# A nanobody against a RelE/ParE family toxin

A protein surface that mixes hydrocarbon with charge poses a double problem: a binder must cover the nonpolar patches without leaving charged groups buried and unpaired. The largely helical site on this type II toxin-antitoxin system RelE/ParE family toxin, from the Rhizobium/Agrobacterium group, was such a surface. The structures and binding changes described here were predicted by computation, not observed in experiments.

Target sequence: MPYEVVRHPLVKSDLLNITIFIGEYAGYDLAEAKIEQIEKTLHSLTDFPHIGNRRDEIYKDLRIAISAEKAVICFTVNDETMSIFIVCISYAGADWQARVKERG

Starting nanobody: EVQLVESGGGLVQAGGSLRLFCAASGFTFSDYSMAWLRQAPGKRREWVALIYEDGDTFYADSVKDRFTISRDNAKNTVSLQMNSLKPEDTAIYFCARFNDYKLDLWGQGTQVTVSS

The predicted pose of the binder on its target:
């Protein structure tokens, strides 16, 4: 039974920042490809909600998954409601721990 | 032809205000999220404000509570009200269209210069 994925409202701005970072550095065709890989990972969570590494010491029930080689997807899983909450997405070493603590 | 055209930039004293406008043409404006970005000399372009198709808004921390993005779907415009301007707000400001998860259309930009 698939889980429902819900995104923090600021995830769109995270993807915008990633798009601009990659696009200005290496071209917007590459940026589009990397964003598409991230989106595929996000969609895969509906079937595989428990992938990634647990980091409960940072935030209760936190998991992180790597996508597009350098993207860190930070999410929580609620098995009672069968839902996933995407807290933030960072790229290339951006401080995702601080974002999780602010948004979480 | 599909385009975005920014206007409203200029020279302003610190603490002052400006309102930027972006006119969109050639596409169904109400279907798209829109953003303002800016680029200071010698720096990377950064996002400033985002407005979704449904009117929800988001801001970069550096402009939060000072800038307000809004859209008028009847006039195909997005605007950026900038209050309490600081010298670090000096930049070229760009209007951009967000198609799904990518930015695929930009304007030419409008210069904002904030003097101390």
């Amino acid at each position: 039974m698939p889980y429902e994925v819900v995104r923090h409202p600021l995830v769109k701005s995270d993807l915008l920042n990633i798009t601009i970072f990659i696009g200005e550095y290496a071209g917007y065709d590459l940026a589009e490809a990397k964003i598409e890989q991230i989106e595929k990972t996000l969609h895969s969570l509906t079937d595989f909600p428990h992938i990634g590494n647990r980091r409960d010491e940072i935030y209760k029930d936190l998991r992180i998954a790597i996508s597009a080689e350098k993207a860190v997807i930070c999410f929580t899983v609620n098995d009672e409601t069968m839902s996933i909450f995407i807290v933030c997405i960072s790229y290339a070493g951006a401080d995702w721990q601080a974002r999780v603590k602010e948004r979480g | 032809e599909v385009q975005l055209v920014e206007s409203g930039g200029g020279l302003v004293q610190a603490g002052g205000s400006l309102r930027l406008f972006c006119a969109a043409s050639g596409f169904t404006f109400s279907d798209y999220s829109m953003a303002w970005l800016r680029q200071a000399p010698g720096k990377r372009r950064e996002w400033v404000a985002l407005i979704y198709e449904d009117g929800d808004t988001f801001y970069a921390d550096s402009v939060k509570d000072r800038f307000t993005i809004s859209r008028d779907n009847a006039k195909n415009t997005v605007s950026l009200q900038m209050n309490s301007l600081k010298p670090e707000d000096t930049a070229i400001y760009f209007c951009a269209r967000f198609n799904d998860y990518k930015l695929d259309l930009w304007g030419q930009g409008t210069q904002v210069t904030v003097s101390s």

Residues are numbered sequentially along each chain, not by an antibody scheme. Every swap was made in the nanobody, and each variant was compared with the baseline, the best design up to that point.

## The three binding loops

The first variant, A35Y+Y52V+Y101N+K102Y, ranked far lower than the starting design in the prediction. In CDR3, Tyr101 had rested against target Ile35 and Glu39, and Lys102 had formed a salt bridge with target Glu32. In CDR2, Tyr52 had hydrogen-bonded to the backbone of target Pro9, while Ala35 in CDR1 only grazed target Leu16. No reliable pose emerged, and no single swap could be blamed.

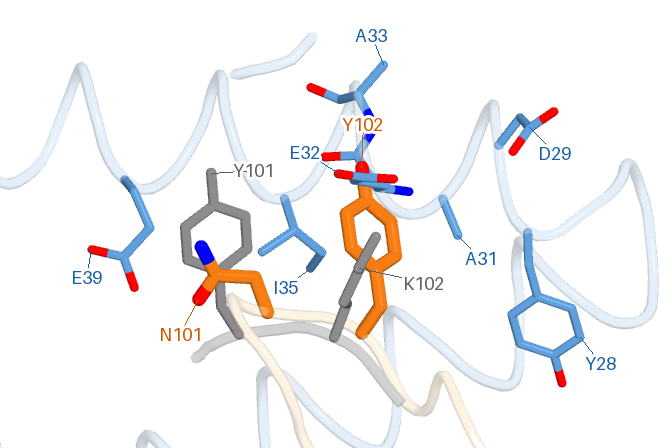
Y101N and K102Y near target Glu32, Ile35 and Glu39, overlaid on the earlier pose, with old side chains gray, new ones orange and target residues blue. Dashes in these pictures mark polar contacts in a single prediction; the discussion ignores those that don't recur across predictions.

For Y52R+K102G, the predicted effect was strongly negative. The binding geometry was uncertain, but glycine could not keep the salt bridge to target Glu32, and arginine may have been repelled by target Lys12, against which Tyr52 had lain.

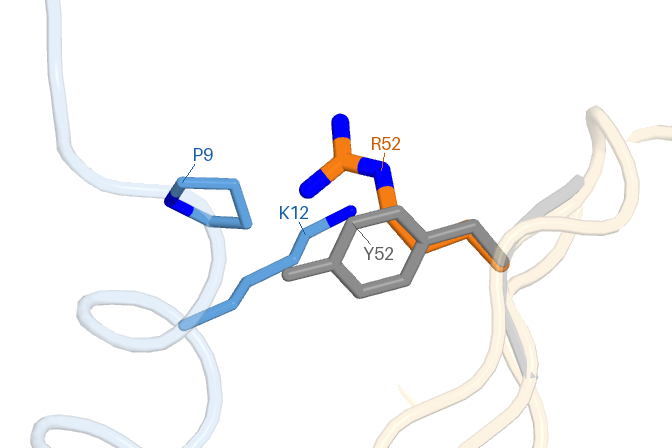
Y52R beside target Pro9 and Lys12, overlaid on the earlier pose.

L103T came out behind in the prediction. Leu103 in CDR3 had covered target Leu16 and Ile20. Although the variant could not be placed reliably, shorter, more polar threonine was plausibly a poorer cover for this hydrocarbon patch.

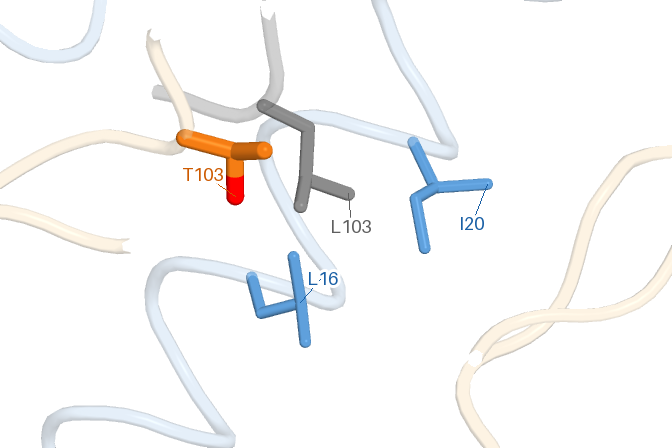
L103T with target Leu16 and Ile20.

Y52W+L103I was disfavored by the calculation and gave no dependable pose. Isoleucine kept the hydrophobicity of leucine but branched closer to the backbone, while tryptophan enlarged the ring beside target Pro9. Either change of shape could have mattered.

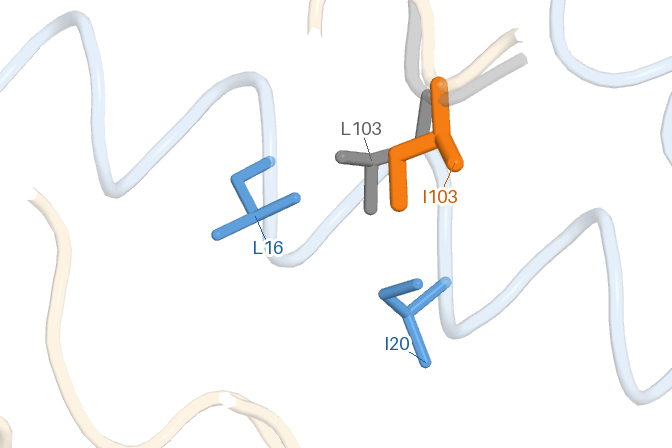
L103I with target Leu16 and Ile20.

Predicted affinity was lower for S33Y+L50V+F58L+F98E. Ser33 in CDR1, Leu50 in CDR2 and Phe98 in CDR3 had all contacted target Lys12, and Phe58 in CDR2 had covered target Pro9 and Leu10. With so much altered and the pose unresolved, the cause remained open.

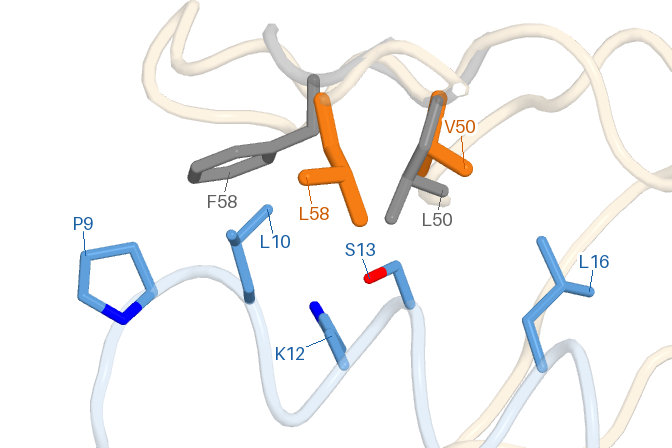
F58L and L50V near target Pro9, Leu10, Lys12 and Ser13, overlaid on the earlier pose.

## Around target Pro9, Leu10 and Lys12

Y52F+F58H ranked lower in the prediction. It removed the hydroxyl of Tyr52 and put a more polar ring where Phe58 had met target Pro9 and Leu10. The model offered no firm arrangement to distinguish these effects.

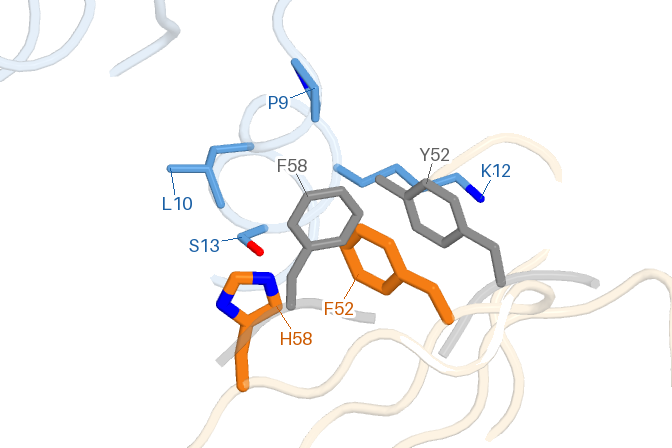
F58H and Y52F with target Pro9, Leu10 and Lys12.

Y52E left predicted affinity about unchanged. Glutamate lost the hydrogen bond to target Pro9 but stayed against target Lys12 and formed a salt bridge with it. One polar interaction apparently compensated for the other, so tyrosine was not indispensable. The baseline kept Tyr52.

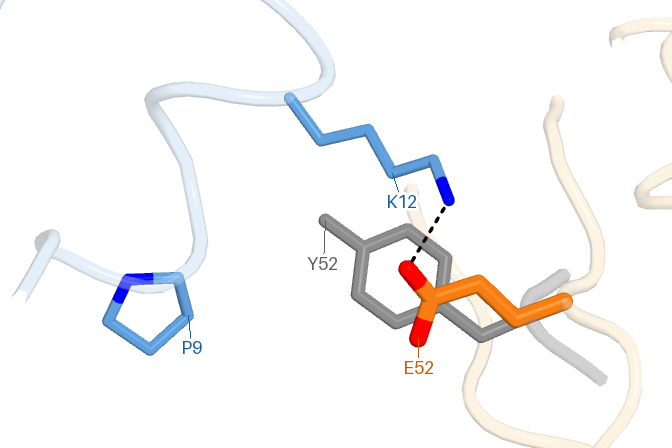
Y52E with target Pro9 and Lys12.

The predicted effect of F58D was negative. No trustworthy pose was found, but a short, charged side chain was presumably ill suited to target Pro9 and Leu10, which offered it no counter-charge.

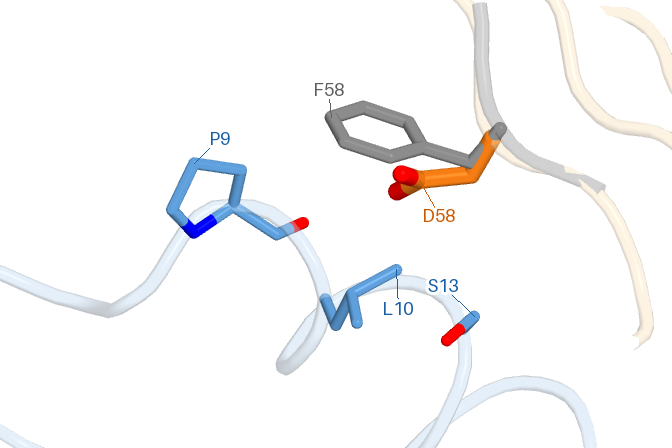
F58D near target Pro9 and Leu10, overlaid on the earlier pose.

Y52F+K102R came out behind in the calculation. Both swaps were conservative, and arginine retained the charge that had paired with target Glu32. The missing tyrosine hydroxyl or the bulkier cation might have been responsible, but the placement was too uncertain to tell.

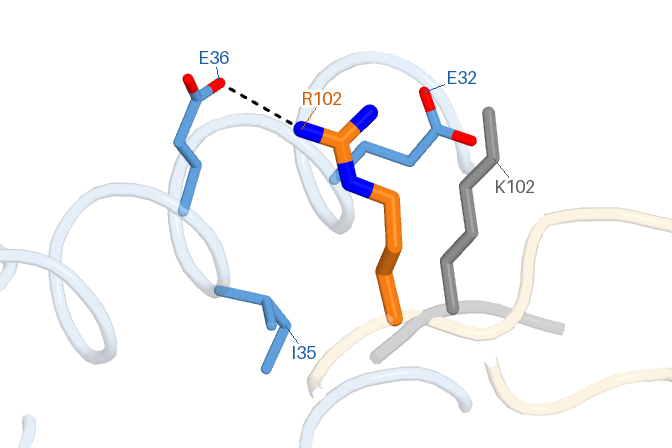
K102R with target Glu32, Ile35 and Glu36.

With F98V, predicted affinity was lower. The ring of Phe98 had lain along target Lys12, whose side chain is hydrocarbon for most of its length. Valine probably lacked the reach to replace it, though no settled pose confirmed this.

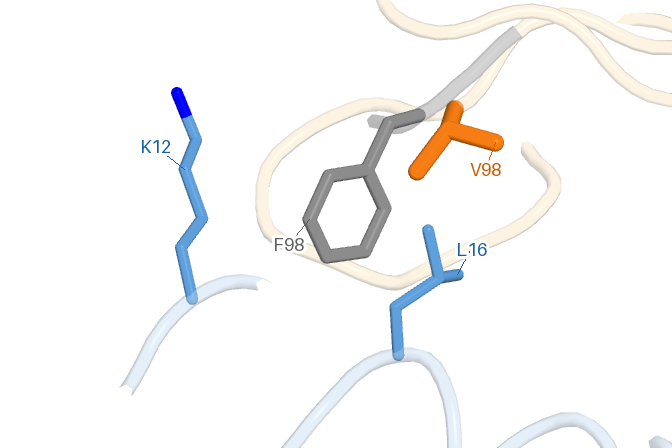
F98V with target Lys12 and Leu16.

F58I ranked about level with the baseline in the prediction and was not retained. Isoleucine gave up the contact with target Pro9 but kept that with target Leu10. Taken with the aspartate result, this suggested that nonpolar character mattered more here than a ring.

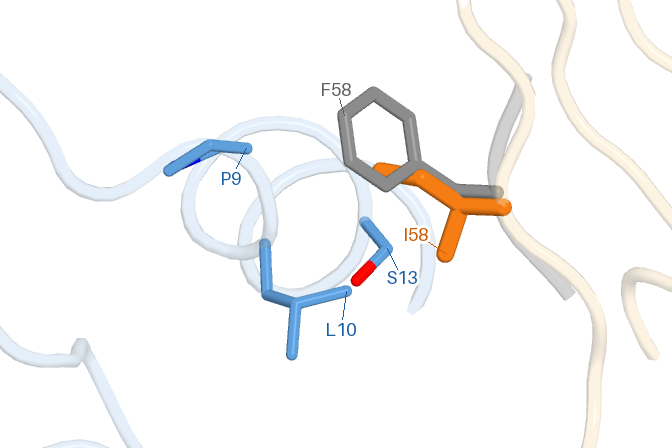
F58I with target Pro9 and Leu10.

Y52R+E53P was strongly disfavored by the calculation and had no clear binding mode. Glu53 in CDR2 had formed a salt bridge with target Lys12. The variant removed that acid, added a positive charge nearby and constrained the loop, any of which could have hurt.

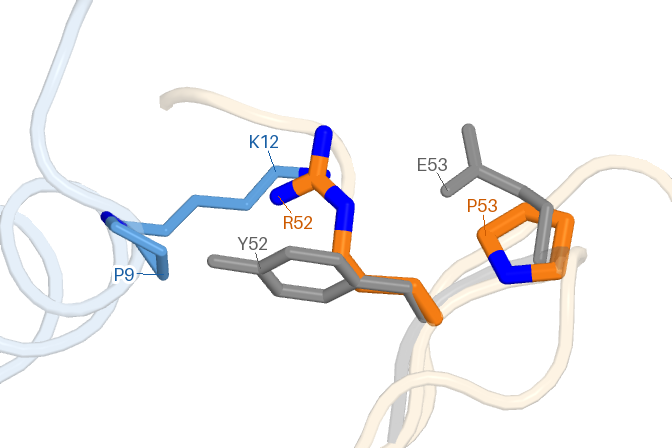
Y52R and E53P near target Pro9 and Lys12, overlaid on the earlier pose.

L50N+Y52R also fell far behind in the prediction, again without a credible pose. Asparagine replaced a leucine that had touched target Lys12 and Ser13. Every variant containing Arg52 had shown a large predicted loss, consistent with repulsion from the lysine, although that swap was never tested alone.

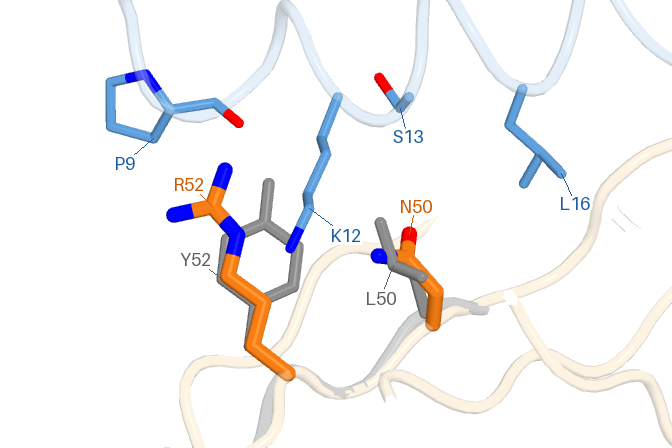
Y52R and L50N near target Pro9, Lys12 and Ser13, overlaid on the earlier pose.

## CDR3 and the target's helices

Y101M ranked higher in the prediction and became the baseline. Tyrosine had contacted target Ile35 and Glu39, whereas methionine kept Glu39 and reached target Leu15 and Leu42. Its flexible, nonpolar chain probably fitted this region better than a rigid ring.

Other contacts shifted too. Binder Lys102 met target Ile35, and binder Asp100 gained a salt bridge to target Arg7 while approaching the like charge of target Glu39. The hydrogen bond from binder Ser33 and the salt bridge from binder Glu53, both to target Lys12, were lost.

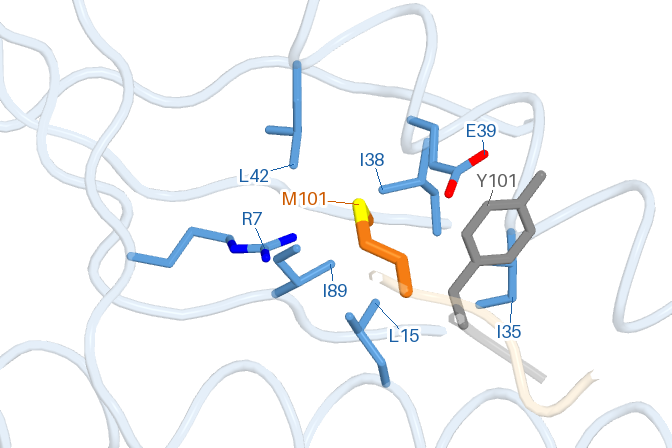
Y101M with target Leu15, Ile35, Glu39 and Leu42.

For S33E+M101V, the predicted effect was strongly negative, and the complex was poorly defined. Valine may have been too short to reach the target leucines as methionine had. Glutamate might have paired with target Lys12, but it could equally have crowded the space occupied by Ser33.

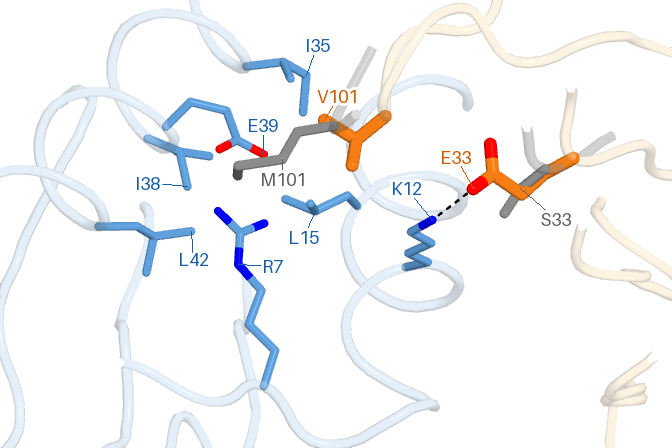
M101V and S33E with target Lys12, Leu15, Glu39 and Leu42.

A35P+F58L+F98Y+K102P was favored by the calculation, and all four swaps were carried forward. At position 102, lysine's salt bridges to target Glu32 and Glu36 gave way to proline contacts with target Leu15, Leu16 and Thr19, while the contact with Ile35 remained. Tyr98 added a hydrogen bond to the backbone of target Lys12 but lost touch with Leu15. Binder Pro35 stayed against target Leu16, and Leu58 kept target Leu10 but not Pro9.

Elsewhere, binder Glu53 regained its salt bridge and Asp100 lost its link to target Arg7. Better nonpolar coverage may have outweighed the lost ion pairs, but no swap could be credited individually.

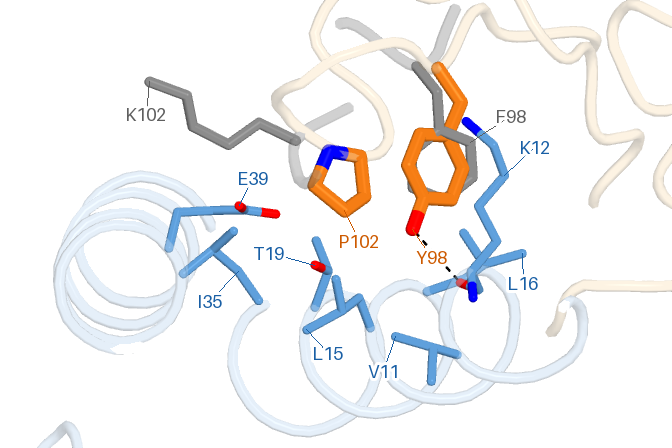
K102P and F98Y with target Lys12, Leu15, Leu16, Thr19 and Ile35.

Predicted affinity was higher with Y98F+D100R, which became the next baseline. Restoring Phe98 gave up the backbone hydrogen bond and recovered contact with target Leu15. Asp100 had only brushed target Glu39, whereas arginine lay against it and formed a salt bridge with target Glu36. Reversing the charge made chemical sense beside these acids, although its contribution was not isolated.

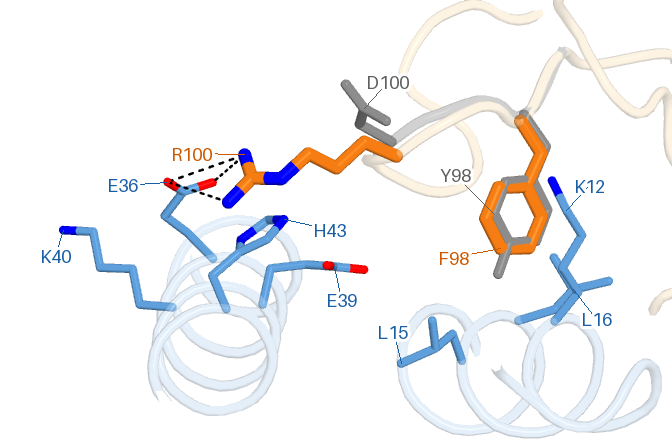
Y98F and D100R with target Lys12, Leu15, Glu36 and Glu39.

Y52F+F98Y+P102I+L103K ranked far lower in the prediction and yielded no reliable structure. Lysine introduced a charge where Leu103 had covered target Leu16, Thr19 and Ile20, a likely penalty. Replacing Pro102 may also have reshaped the loop. Tyr98 had appeared in an earlier favored variant, so it was a less obvious suspect.

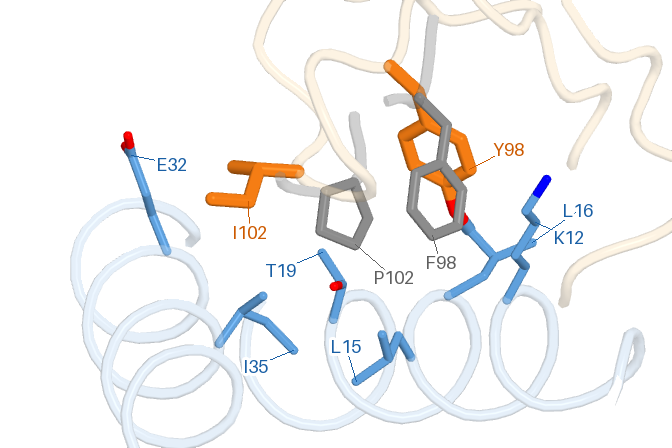
P102I and F98Y with target Lys12, Leu15, Leu16, Thr19 and Ile35.

Y52F+L58F+R100N+P102K came out far behind in the calculation. Lys102 restored the salt bridge to target Glu32 but lacked proline's contacts with target Leu15, Leu16, Thr19 and Ile35. Asn100 touched target Lys12 instead of the acids, and Phe52 lost the hydrogen bond to target Pro9. Phe58 regained contact with that proline, but the gains apparently did not offset the losses.

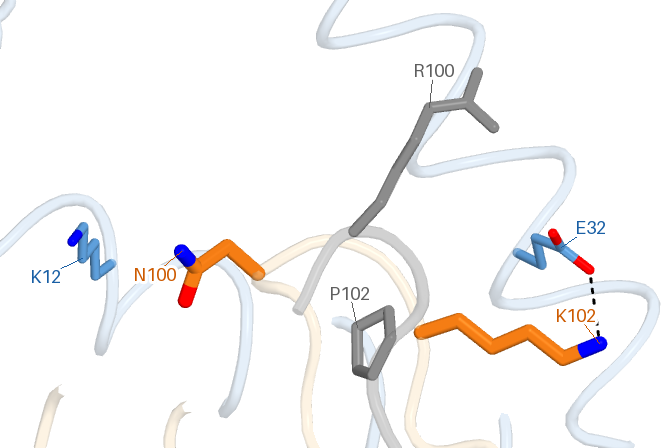
R100N and P102K with target Lys12 and Glu32, the old binder overlaid on the new pose.

## The interface as a whole

The best design was the baseline established by Y98F+D100R. It differed from the start by A35P+F58L+D100R+Y101M+K102P, ranked far higher in the prediction and had a confidently modelled interface.

Final nanobody: EVQLVESGGGLVQAGGSLRLFCAASGFTFSDYSMPWLRQAPGKRREWVALIYEDGDTLYADSVKDRFTISRDNAKNTVSLQMNSLKPEDTAIYFCARFNRMPLDLWGQGTQVTVSS

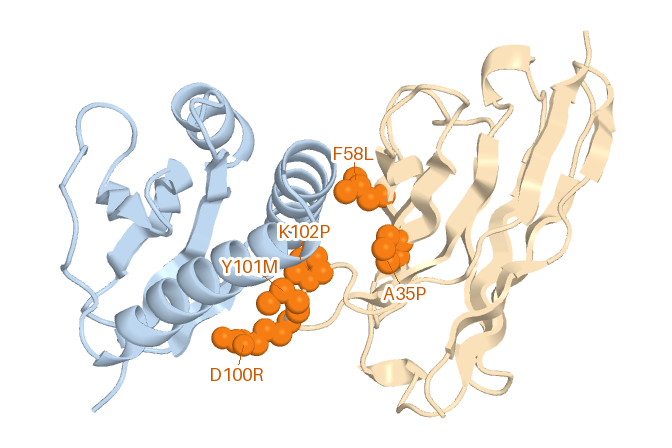
The final complex, with the target pale blue, the binder pale orange and side chains that differ from the start as orange spheres.

The predictions favored a nonpolar center, with binder Phe98, Pro102, Leu103 and Pro35 together covering target Leu15, Leu16, Thr19, Ile20 and Ile35. Methionine was preferred to tyrosine at binder position 101, where it finally lay against target Glu32, Ile35 and Glu36. Position 58 accepted aromatic or aliphatic side chains beside target Leu10. Framework residues Leu37, Trp47 and Trp106 extended the coverage to target Ile20 and Tyr28, but were never varied.

Around this center, the favored design matched the target's charges. Binder Glu53 paired with target Lys12, Arg100 with target Glu36 and framework Arg45 with target Glu24. At binder position 52, either tyrosine bonding to the backbone of target Pro9 or glutamate pairing with target Lys12 served about equally well.

The calculations argued against an acid at binder position 58 and against short valine at 98 or polar threonine at 103. Less directly, because these swaps came in combinations, they also argued against arginine or phenylalanine at 52, lysine at 103, and trading the nonpolar contacts of Pro102 for a salt bridge.